The target is ferrous iron transport protein A from an Acidobacteriota bacterium.

Target sequence: MHLVSSSDGHRPLSSLREGEHGVVVEMRAPEPGRADRLLALGVTPGARVTMVQTFPGVVFLCDQTKLAVERRVADAILVGPRWNRS

Starting antibody Fv, with heavy (H:) and light (L:) chains each numbered sequentially: VH: EVQLVESGGGLVQPGGSLRLSCVASGLRYWGYAMSWVRQAPGKGLEWVSAILLIGNKTYYSDSVKGRFTISRDSSMNTLYLQMDSLRVEDTAVYFCARTIYLYDRPSGYYYLRPNYWGQGTLVTVSS VL: QSVVTQPPSVSAAPGQKVTISCSGGSFNDDDIDVSWYQQLPGTAPKLLIYDDDLRRSGIPDRFSGSKSGTSATLDITGLQTGDEADYYCGTSGGITPSLVFGGGTKLTVL

In silico complex, binder last:
């Protein structure tokens, strides 16, 4: 699968290394049911994320909640490079 | 890839009405906003309005609140700006902009970042 | 309601450096985000810098942003004639969604 980053240099959540931080900025063309489920779990634009585990599945912190998703779900979540000020 | 094409600009008298359209195409994302930003001839940029994709919540600058209405159709490909009670100072090029919208829970702050812009449509309000 | 101020114009020769400032009362809040936009003559604005100092993909590193104290700056080094444009800072961040642009700075490359 070839992942295309956004024009702002945002990249898929799945590309973060363990311990790396990011901010959710948008999602790629998801199915309606997936979008609703992610929103209900708190995966929303502006949410702060930290990668916990990249294998065998993706586990990440989203604000204060640990979430596990399939890799192809993480591929569809675009994150910015950081979430804090200097 | 992302393309935004505004239309509906023209000449209108003070007190009149005009409806602008913006057709978006390209990569499909969700969780963003759409904005209108205007620029009076020879002047700077002024943010006018935004609509959030999630929930269709709308926001307006004080200069247009009560007179302008932002909306979008159910296909989510077309953005509108209904402009009523137009004044001479509303004369401007109106840009449609795809806008990153972020809500940061720890601070409670919202952020807007127009990252794709159309080429604009001119609205002239004059007698 | 806060005013965001930029110098009306700056100029320098090709190869030189310019600094464009952006300031206002909103800069008392460390949580605001600053973005920078380039508007070439007769065209739409283009986002250059976001989140104070992050360059958009495809923007050369001779463009850089920073924020400290009560102001933000856009630095452009190695000036080229194609950099001649209007530059705007935009500030965002608050309990309601809004965006406030600075008044704009015309850069002339002589």
């Amino acid at each position: 699968m070839h992942l295309v980053s956004s024009s702002d240099g945002h990249r898929p959540l799945s590309s973060l290394r363990e311990g790396e931080h990011g901010v959710v900025v948008e999602m790629r063309a998801p199915e309606p049911g997936r979008a609703d489920r992610l929103l209900a779990l708190g995966v929303t634009p502006g949410a702060r994320v930290t990668m916990v585990q990249t294998f065998p599945g993706v586990v990440f912190l989203c604000d204060q909640t640990k979430l596990a998703v399939e890799r192809r779900v993480a591929d569809a979540i675009l994150v910015g490079p950081r979430w804090n000020r200097s | 890839e992302v393309q935004l094409v505004e239309s509906g600009g023209g000449l209108v008298q003070p007190g009149g009405s005009l409806r602008l359209s913006c057709v978006a195409s390209g990569l499909r994302y969700w969780g963003y906003a759409m904005s209108w930003v205007r620029q009076a001839p020879g002047k700077g940029l002024e943010w006018v309005s935004a609509i959030l994709l999630i929930g269709n919540k709308t926001y307006y600058s004080d200069s247009v609140k009560g007179r302008f209405t932002i909306s979008r159709d159910s296909s989510m490909n077309t953005l509108y700006l209904q402009m009523d009670s137009l004044r001479v100072e509303d004369t401007a090029v109106y840009f449609c902009a795809r806008t990153i919208y972020l809500y940061d829970r720890p601070s409670g702050y919202y952020y807007l970042r127009p990252n794709y812009w159309g080429q604009g449509t001119l609205v002239t309000v004059s007698s | 309601q806060s005013v965001v101020t930029q110098p009306p114009s700056v100029s320098a020769a090709p190869g030189q450096k310019v600094t464009i400032s952006c300031s206002g009362g909103s800069f008392n809040d460390d949580d605001i985000d600053v973005s920078w936009y380039q508007q070439l003559p007769g065209t739409a604005p283009k986002l250059l810098i976001y989140d104070d100092d992050l360059r958009r993909s495809g923007i050369p590193d001779r463009f850089s942003g920073s924020k400290s104290g009560t102001s933000a700056t856009l630095d452009i080094t190695g000036l080229q004639t194609g950099d001649e444009a209007d530059y705007y800072c935009g500030t965002s961040g608050g309990i309601t969604p809004s965006l406030v642009f600075g008044g704009g700075t015309k850069l002339t490359v002589l």

Every structure and binding outcome here comes from prediction, and none has been measured.

## Round 1: Three swaps across both chains

With H:Ile54 to Leu, H:Asp104 to Tyr and L:Tyr50 to Asn, predicted affinity is far lower than for the starting design, our baseline. Originally, H:Ile54 rests against the target's helical Leu39, H:Asp104 forms a salt bridge with target Arg48, and L:Tyr50 hydrogen-bonds to the backbone of target Asp8. The variant has no reliable pose. Losing the charge pair may hurt, but no single swap can be blamed.

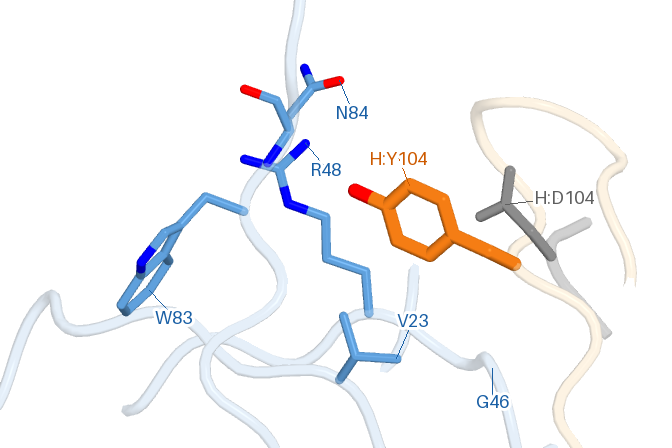
H:Asp104 to Tyr near target Arg48 and Trp83, with the old side chain in gray, the new one in orange and target residues in blue. Dashes in these pictures mark polar contacts in a single prediction; the discussion ignores those that don't recur across predictions.

## Round 2: H:Tyr29, H:Asn115 and L:Arg56

Once H:Tyr29 to Asp, H:Asn115 to Gly and L:Arg56 to Asn are introduced, the design is predicted to bind much more weakly. In the baseline, H:Tyr29 lies against target Glu26, Met27, Arg28 and Leu78. H:Asn115 hydrogen-bonds to target Asp8, and L:Arg56 pairs with that residue's charge. The variant cannot be placed confidently, plausibly because it gives up both aromatic packing and partners for Asp8.

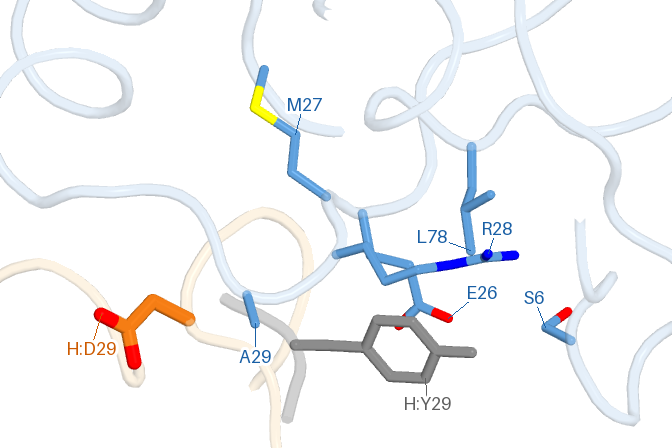
H:Tyr29 to Asp, overlaid on the earlier pose beside target Glu26, Met27 and Arg28.

## Round 3: L:Tyr50

The L:Tyr50 to Val variant is expected to bind far less strongly. This framework tyrosine hydrogen-bonds to the backbone of target Asp8, while valine is short and has no hydroxyl. No dependable pose emerges, as in round 1 with asparagine here, suggesting that the position needs tyrosine's reach.

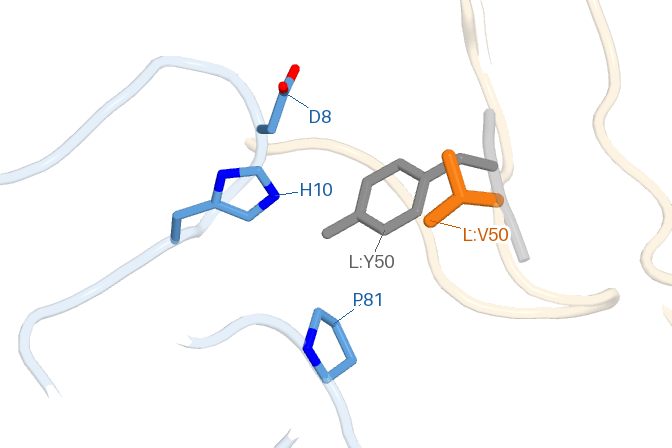
L:Tyr50 to Val beside target Asp8, His10 and Pro81.

## Round 4: H:Arg98

Swapping H:Arg98 to Leu gives a much weaker predicted hit than the baseline. This CDR-H3 arginine forms a salt bridge with Glu26, on a target strand. Leucine cannot complement that acid, which may be why the variant's placement becomes uncertain.

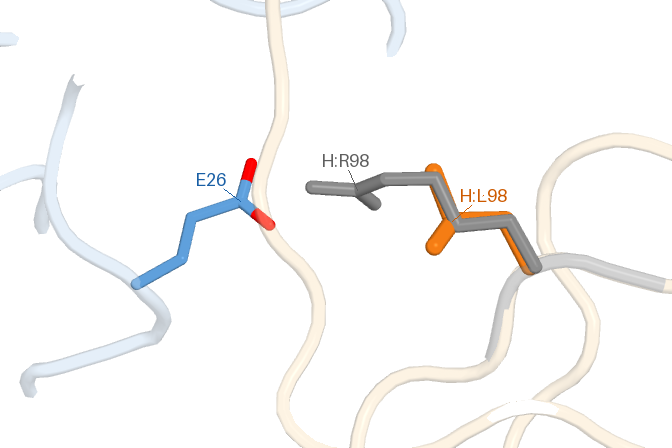
H:Arg98 to Leu, superimposed on the earlier pose near target Glu26.

## Round 5: H:Arg113

For H:Arg113 to Ile, computed affinity is far below the baseline's. The arginine only grazes target Asp8 and His10, yet the variant has no trustworthy pose. Such light contact does not explain so large a loss.

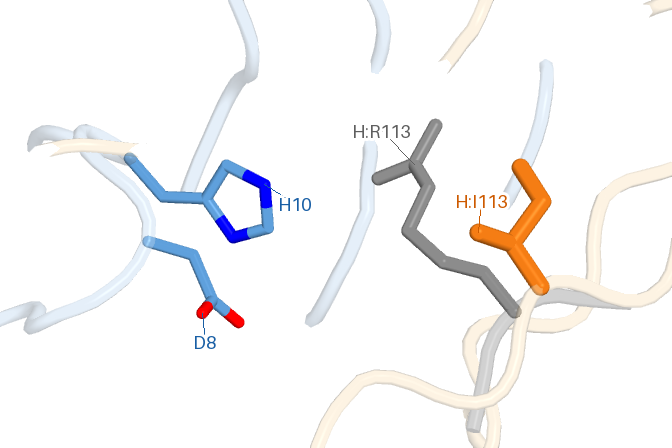
H:Arg113 to Ile near target Asp8 and His10.

## Round 6: H:Tyr103

Once H:Tyr103 becomes His, the design is a tighter binder in the prediction, and it becomes the baseline. Both versions of this CDR-H3 residue make a backbone-to-backbone hydrogen bond with target Pro45. Elsewhere, H:Asn115 loses its packing against target Asp8. The contacts leave the gain unexplained.

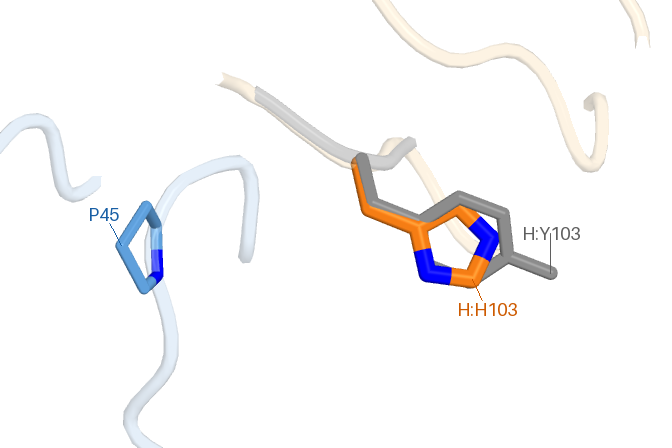
H:Tyr103 to His next to target Pro45.

## Round 7: H:Arg28, L:Asp33 and L:Leu54

The variant combining H:Arg28 to Asn, L:Asp33 to Leu and L:Leu54 to Met is predicted to bind more strongly, and all three swaps carry forward. In CDR-H1, position 28 trades a backbone hydrogen bond with target Ala29 for a hydrogen bond to the backbone of target Met27. L:Leu33 gives up the aspartate's salt bridge with target Arg85 and finds no stable partner. L:Met54 keeps the packing on target Pro81 but leaves Arg82.

Elsewhere, H:Arg113 gains a salt bridge with target Asp8. Target Arg85 loses its pairing with L:Asp52, but also a potentially repulsive neighbor, L:Lys67. The credit cannot be divided among the swaps.

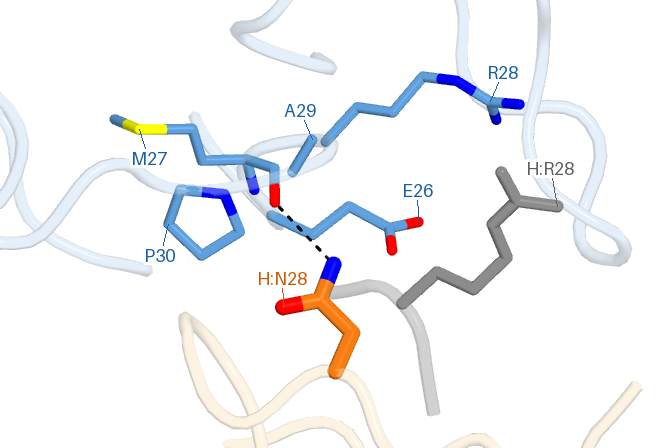
H:Arg28 to Asn alongside target Met27, Ala29 and Pro30.

## Round 8: L:Ser57

With L:Ser57 to Tyr, the binder is a weaker predicted hit, so the baseline stays. The CDR-L2 serine only brushes the target loop from Ser7 to Gly9, whereas tyrosine packs against target Val4. H:Ile54 and H:Asp104 also gain packing, on target Pro45 and Trp83 respectively. These added contacts do not account for the decline, though the ring may fit the loop less well than serine.

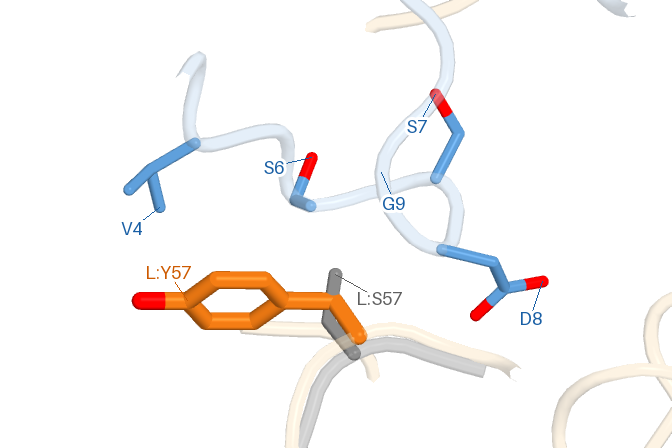
L:Ser57 to Tyr near target Val4, Ser7 and Asp8.

## Round 9: H:Arg113 again

H:Arg113 to Asn leaves predicted affinity far lower than the baseline's. By now the arginine forms a salt bridge with target Asp8 and a hydrogen bond with His10. Asparagine is polar but shorter and neutral, and the variant has no convincing pose. Polarity alone seems insufficient.

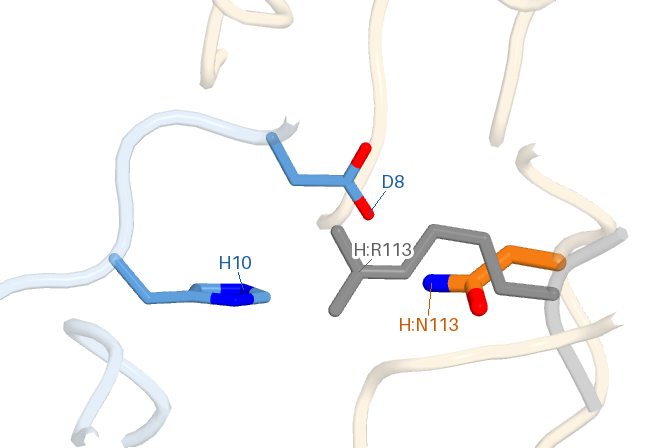
H:Arg113 to Asn, overlaid on the earlier pose near target Asp8 and His10.

## Round 10: H:His103

Once H:His103 to Leu is introduced, the design is expected to bind much more weakly. Histidine's hydrogen bond to target Pro45 uses backbone atoms that leucine also has, yet the pose becomes unreliable. Since tyrosine and histidine both support that bond, a flat, polar ring may help hold CDR-H3 in shape.

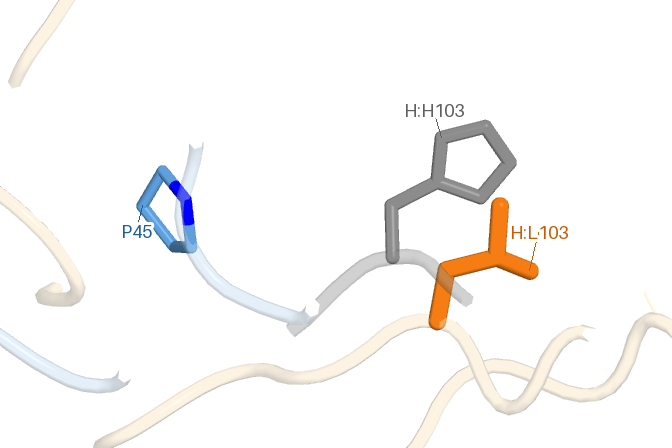
H:His103 to Leu, superimposed on the earlier pose beside target Pro45.

## Round 11: H:Gly31

The H:Gly31 to Ala variant is predicted to bind far less strongly. Glycine lightly touches target Val25 and Pro45, and alanine adds only a glancing contact with Met27. H:Asp104 gains packing on target Trp83, while the neighboring H:Trp30 loses its contact with target Pro30. CDR-H1 may need glycine's small size or backbone freedom to seat that tryptophan.

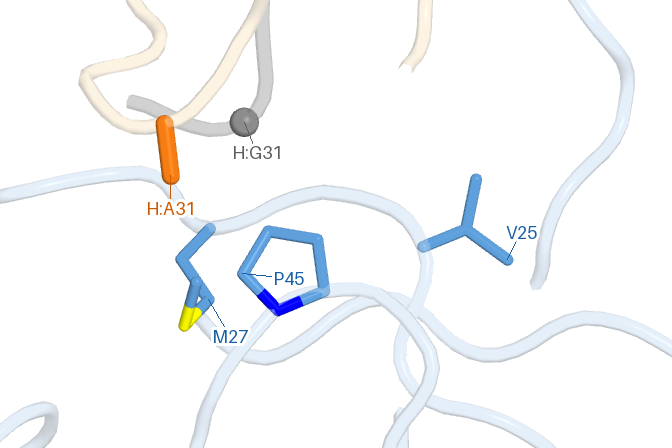
H:Gly31 to Ala near target Val25, Met27 and Pro45.

## Round 12: Back to H:Arg113

Swapping H:Arg113 to Thr yields a much weaker predicted hit. The bonds to target Asp8 and His10 disappear, threonine makes no lasting target contact, and H:Ile100 slips off target Val25. Hydrophobic and polar replacements have now both fared badly, pointing to a need for arginine's length or charge.

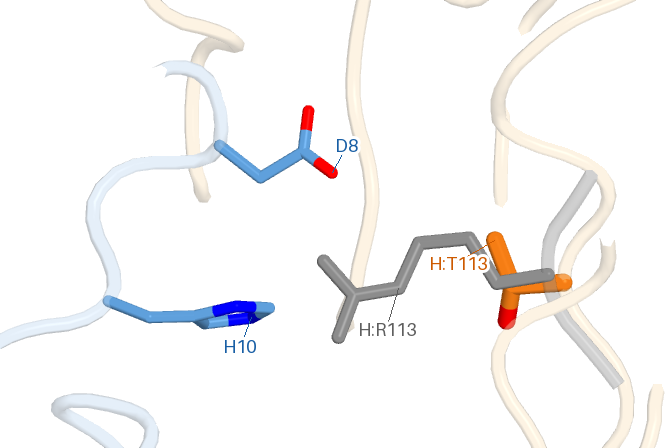
H:Arg113 to Thr beside target Asp8 and His10.

## Round 13: H:Tyr32

With H:Tyr32 to Lys, modelled affinity is far lower than the baseline's. The CDR-H1 tyrosine both hydrogen-bonds to target Glu26 and packs against it. Lysine replaces this with a salt bridge, which apparently cannot make up for the ring. A flexible charged side chain pays to shed water and stop moving, so pairing charges is no guaranteed gain.

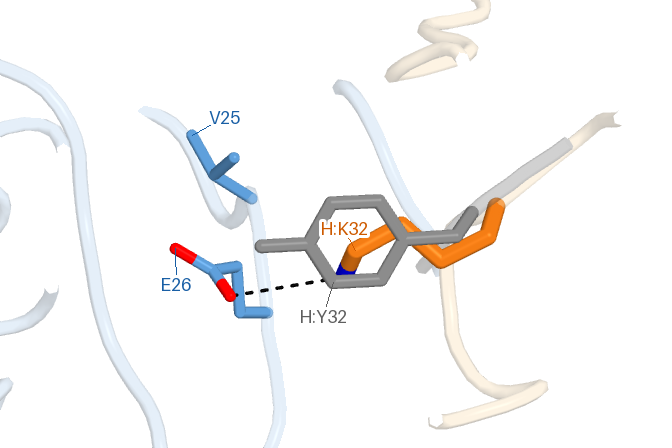
H:Tyr32 to Lys next to target Val25 and Glu26.

## Round 14: H:Leu102

Once H:Leu102 becomes Phe, the design is a much weaker binder by prediction. This CDR-H3 leucine nestles against target Val25, Pro45 and Gly46, and the variant has no dependable pose. Both side chains are hydrophobic, so the likely problem is shape, with phenylalanine too large or rigid for the spot.

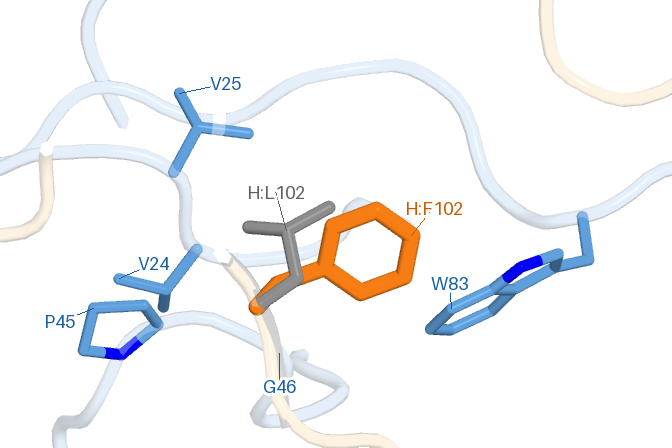
H:Leu102 to Phe among target Val25, Pro45, Gly46 and Trp83.

## Round 15: L:Asp51

The L:Asp51 to Val variant is expected to bind more strongly, and it takes over as the baseline. The CDR-L2 aspartate hardly reaches target Pro81, while valine packs against both Pro81 and Trp83. A small nonpolar side chain plausibly suits those rings better than a charge does, and L:Ser57 also gains packing on target Ser7.

H:Arg113 loses its salt bridge with target Asp8 despite the improvement. That bond alone is therefore unlikely to explain the arginine's importance, and the side chain may also support the CDR-H3 loop.

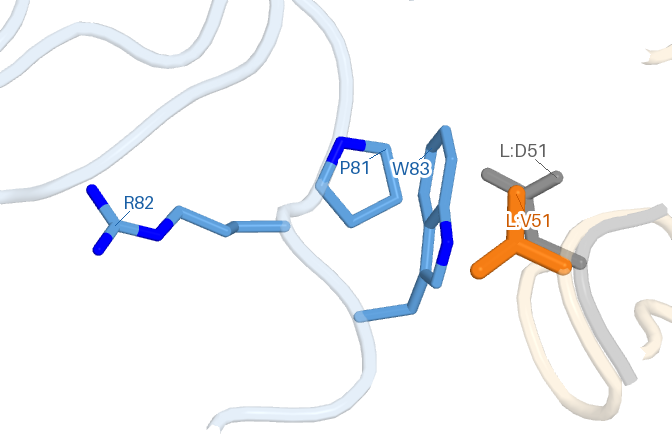
L:Asp51 to Val beside target Pro81 and Trp83.

## Round 16: H:Asn28

Swapping H:Asn28 to Tyr gives a weaker predicted hit, and the baseline stands. Asparagine hydrogen-bonds to the backbone of target Met27 and packs against Pro30, whereas tyrosine only skims Met27 to Ala29. H:Tyr29 and H:Trp30 both lose target Pro30, and H:Trp30 loses Glu26 too. H:Arg98 regains its salt bridge with target Glu26 and H:Arg105 its packing on Asp63, but these apparently cannot offset a loosened CDR-H1.

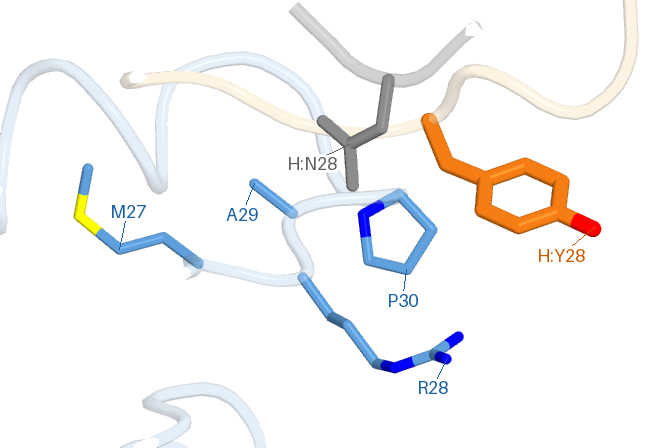
H:Asn28 to Tyr near target Met27, Arg28, Ala29 and Pro30.

## The resulting design

The best design comes from round 15. It carries H:Arg28 to Asn, H:Tyr103 to His, L:Asp33 to Leu, L:Asp51 to Val and L:Leu54 to Met. It is predicted to bind far better than the start, with a confidently modelled interface.

Final sequence: VH: EVQLVESGGGLVQPGGSLRLSCVASGLNYWGYAMSWVRQAPGKGLEWVSAILLIGNKTYYSDSVKGRFTISRDSSMNTLYLQMDSLRVEDTAVYFCARTIYLHDRPSGYYYLRPNYWGQGTLVTVSS VL: QSVVTQPPSVSAAPGQKVTISCSGGSFNDDDILVSWYQQLPGTAPKLLIYVDDMRRSGIPDRFSGSKSGTSATLDITGLQTGDEADYYCGTSGGITPSLVFGGGTKLTVL

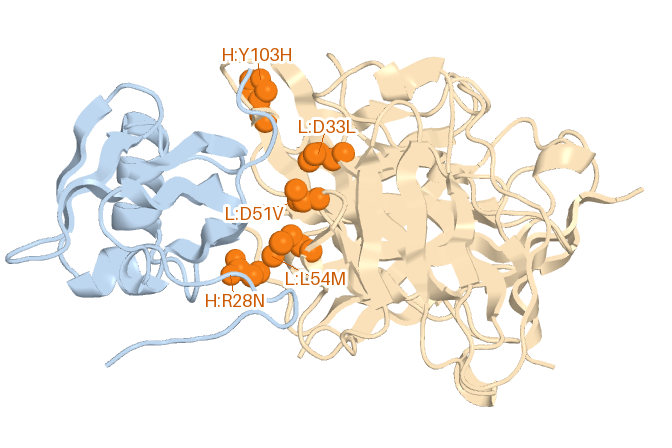
The final complex, with the target in pale blue, the binder in pale orange and side chains changed from the start as orange spheres.

## What this target wants

The predictions favor closely fitted packing on the target surface around Val25, Met27, Pro30 and Pro45. H:Trp30 spreads across it, flanked by a compact, hydrogen-bonding H:Asn28 and a tiny H:Gly31. H:Tyr32 offers target Glu26 a ring and a hydroxyl. In CDR-H3, leucine fits position 102, and histidine is the best ring tried at 103.

Target Pro81 and Trp83 suit nonpolar partners, most clearly L:Val51, with L:Leu33 and L:Met54 also packing there. The target's Ser7 to His10 loop meets the polar groups of L:Tyr50, L:Arg56, a small L:Ser57 and H:Asn115. H:Asp104 and H:Arg105 complement target Arg48 and Asp63, though neither was tested alone.

The predictions argue against replacing H:Arg98 or H:Arg113, even though their salt bridges come and go. They also disfavor shortening L:Tyr50, enlarging H:Asn28, H:Gly31, H:Leu102 or L:Ser57, and trading away the rings of H:Tyr32 or H:His103.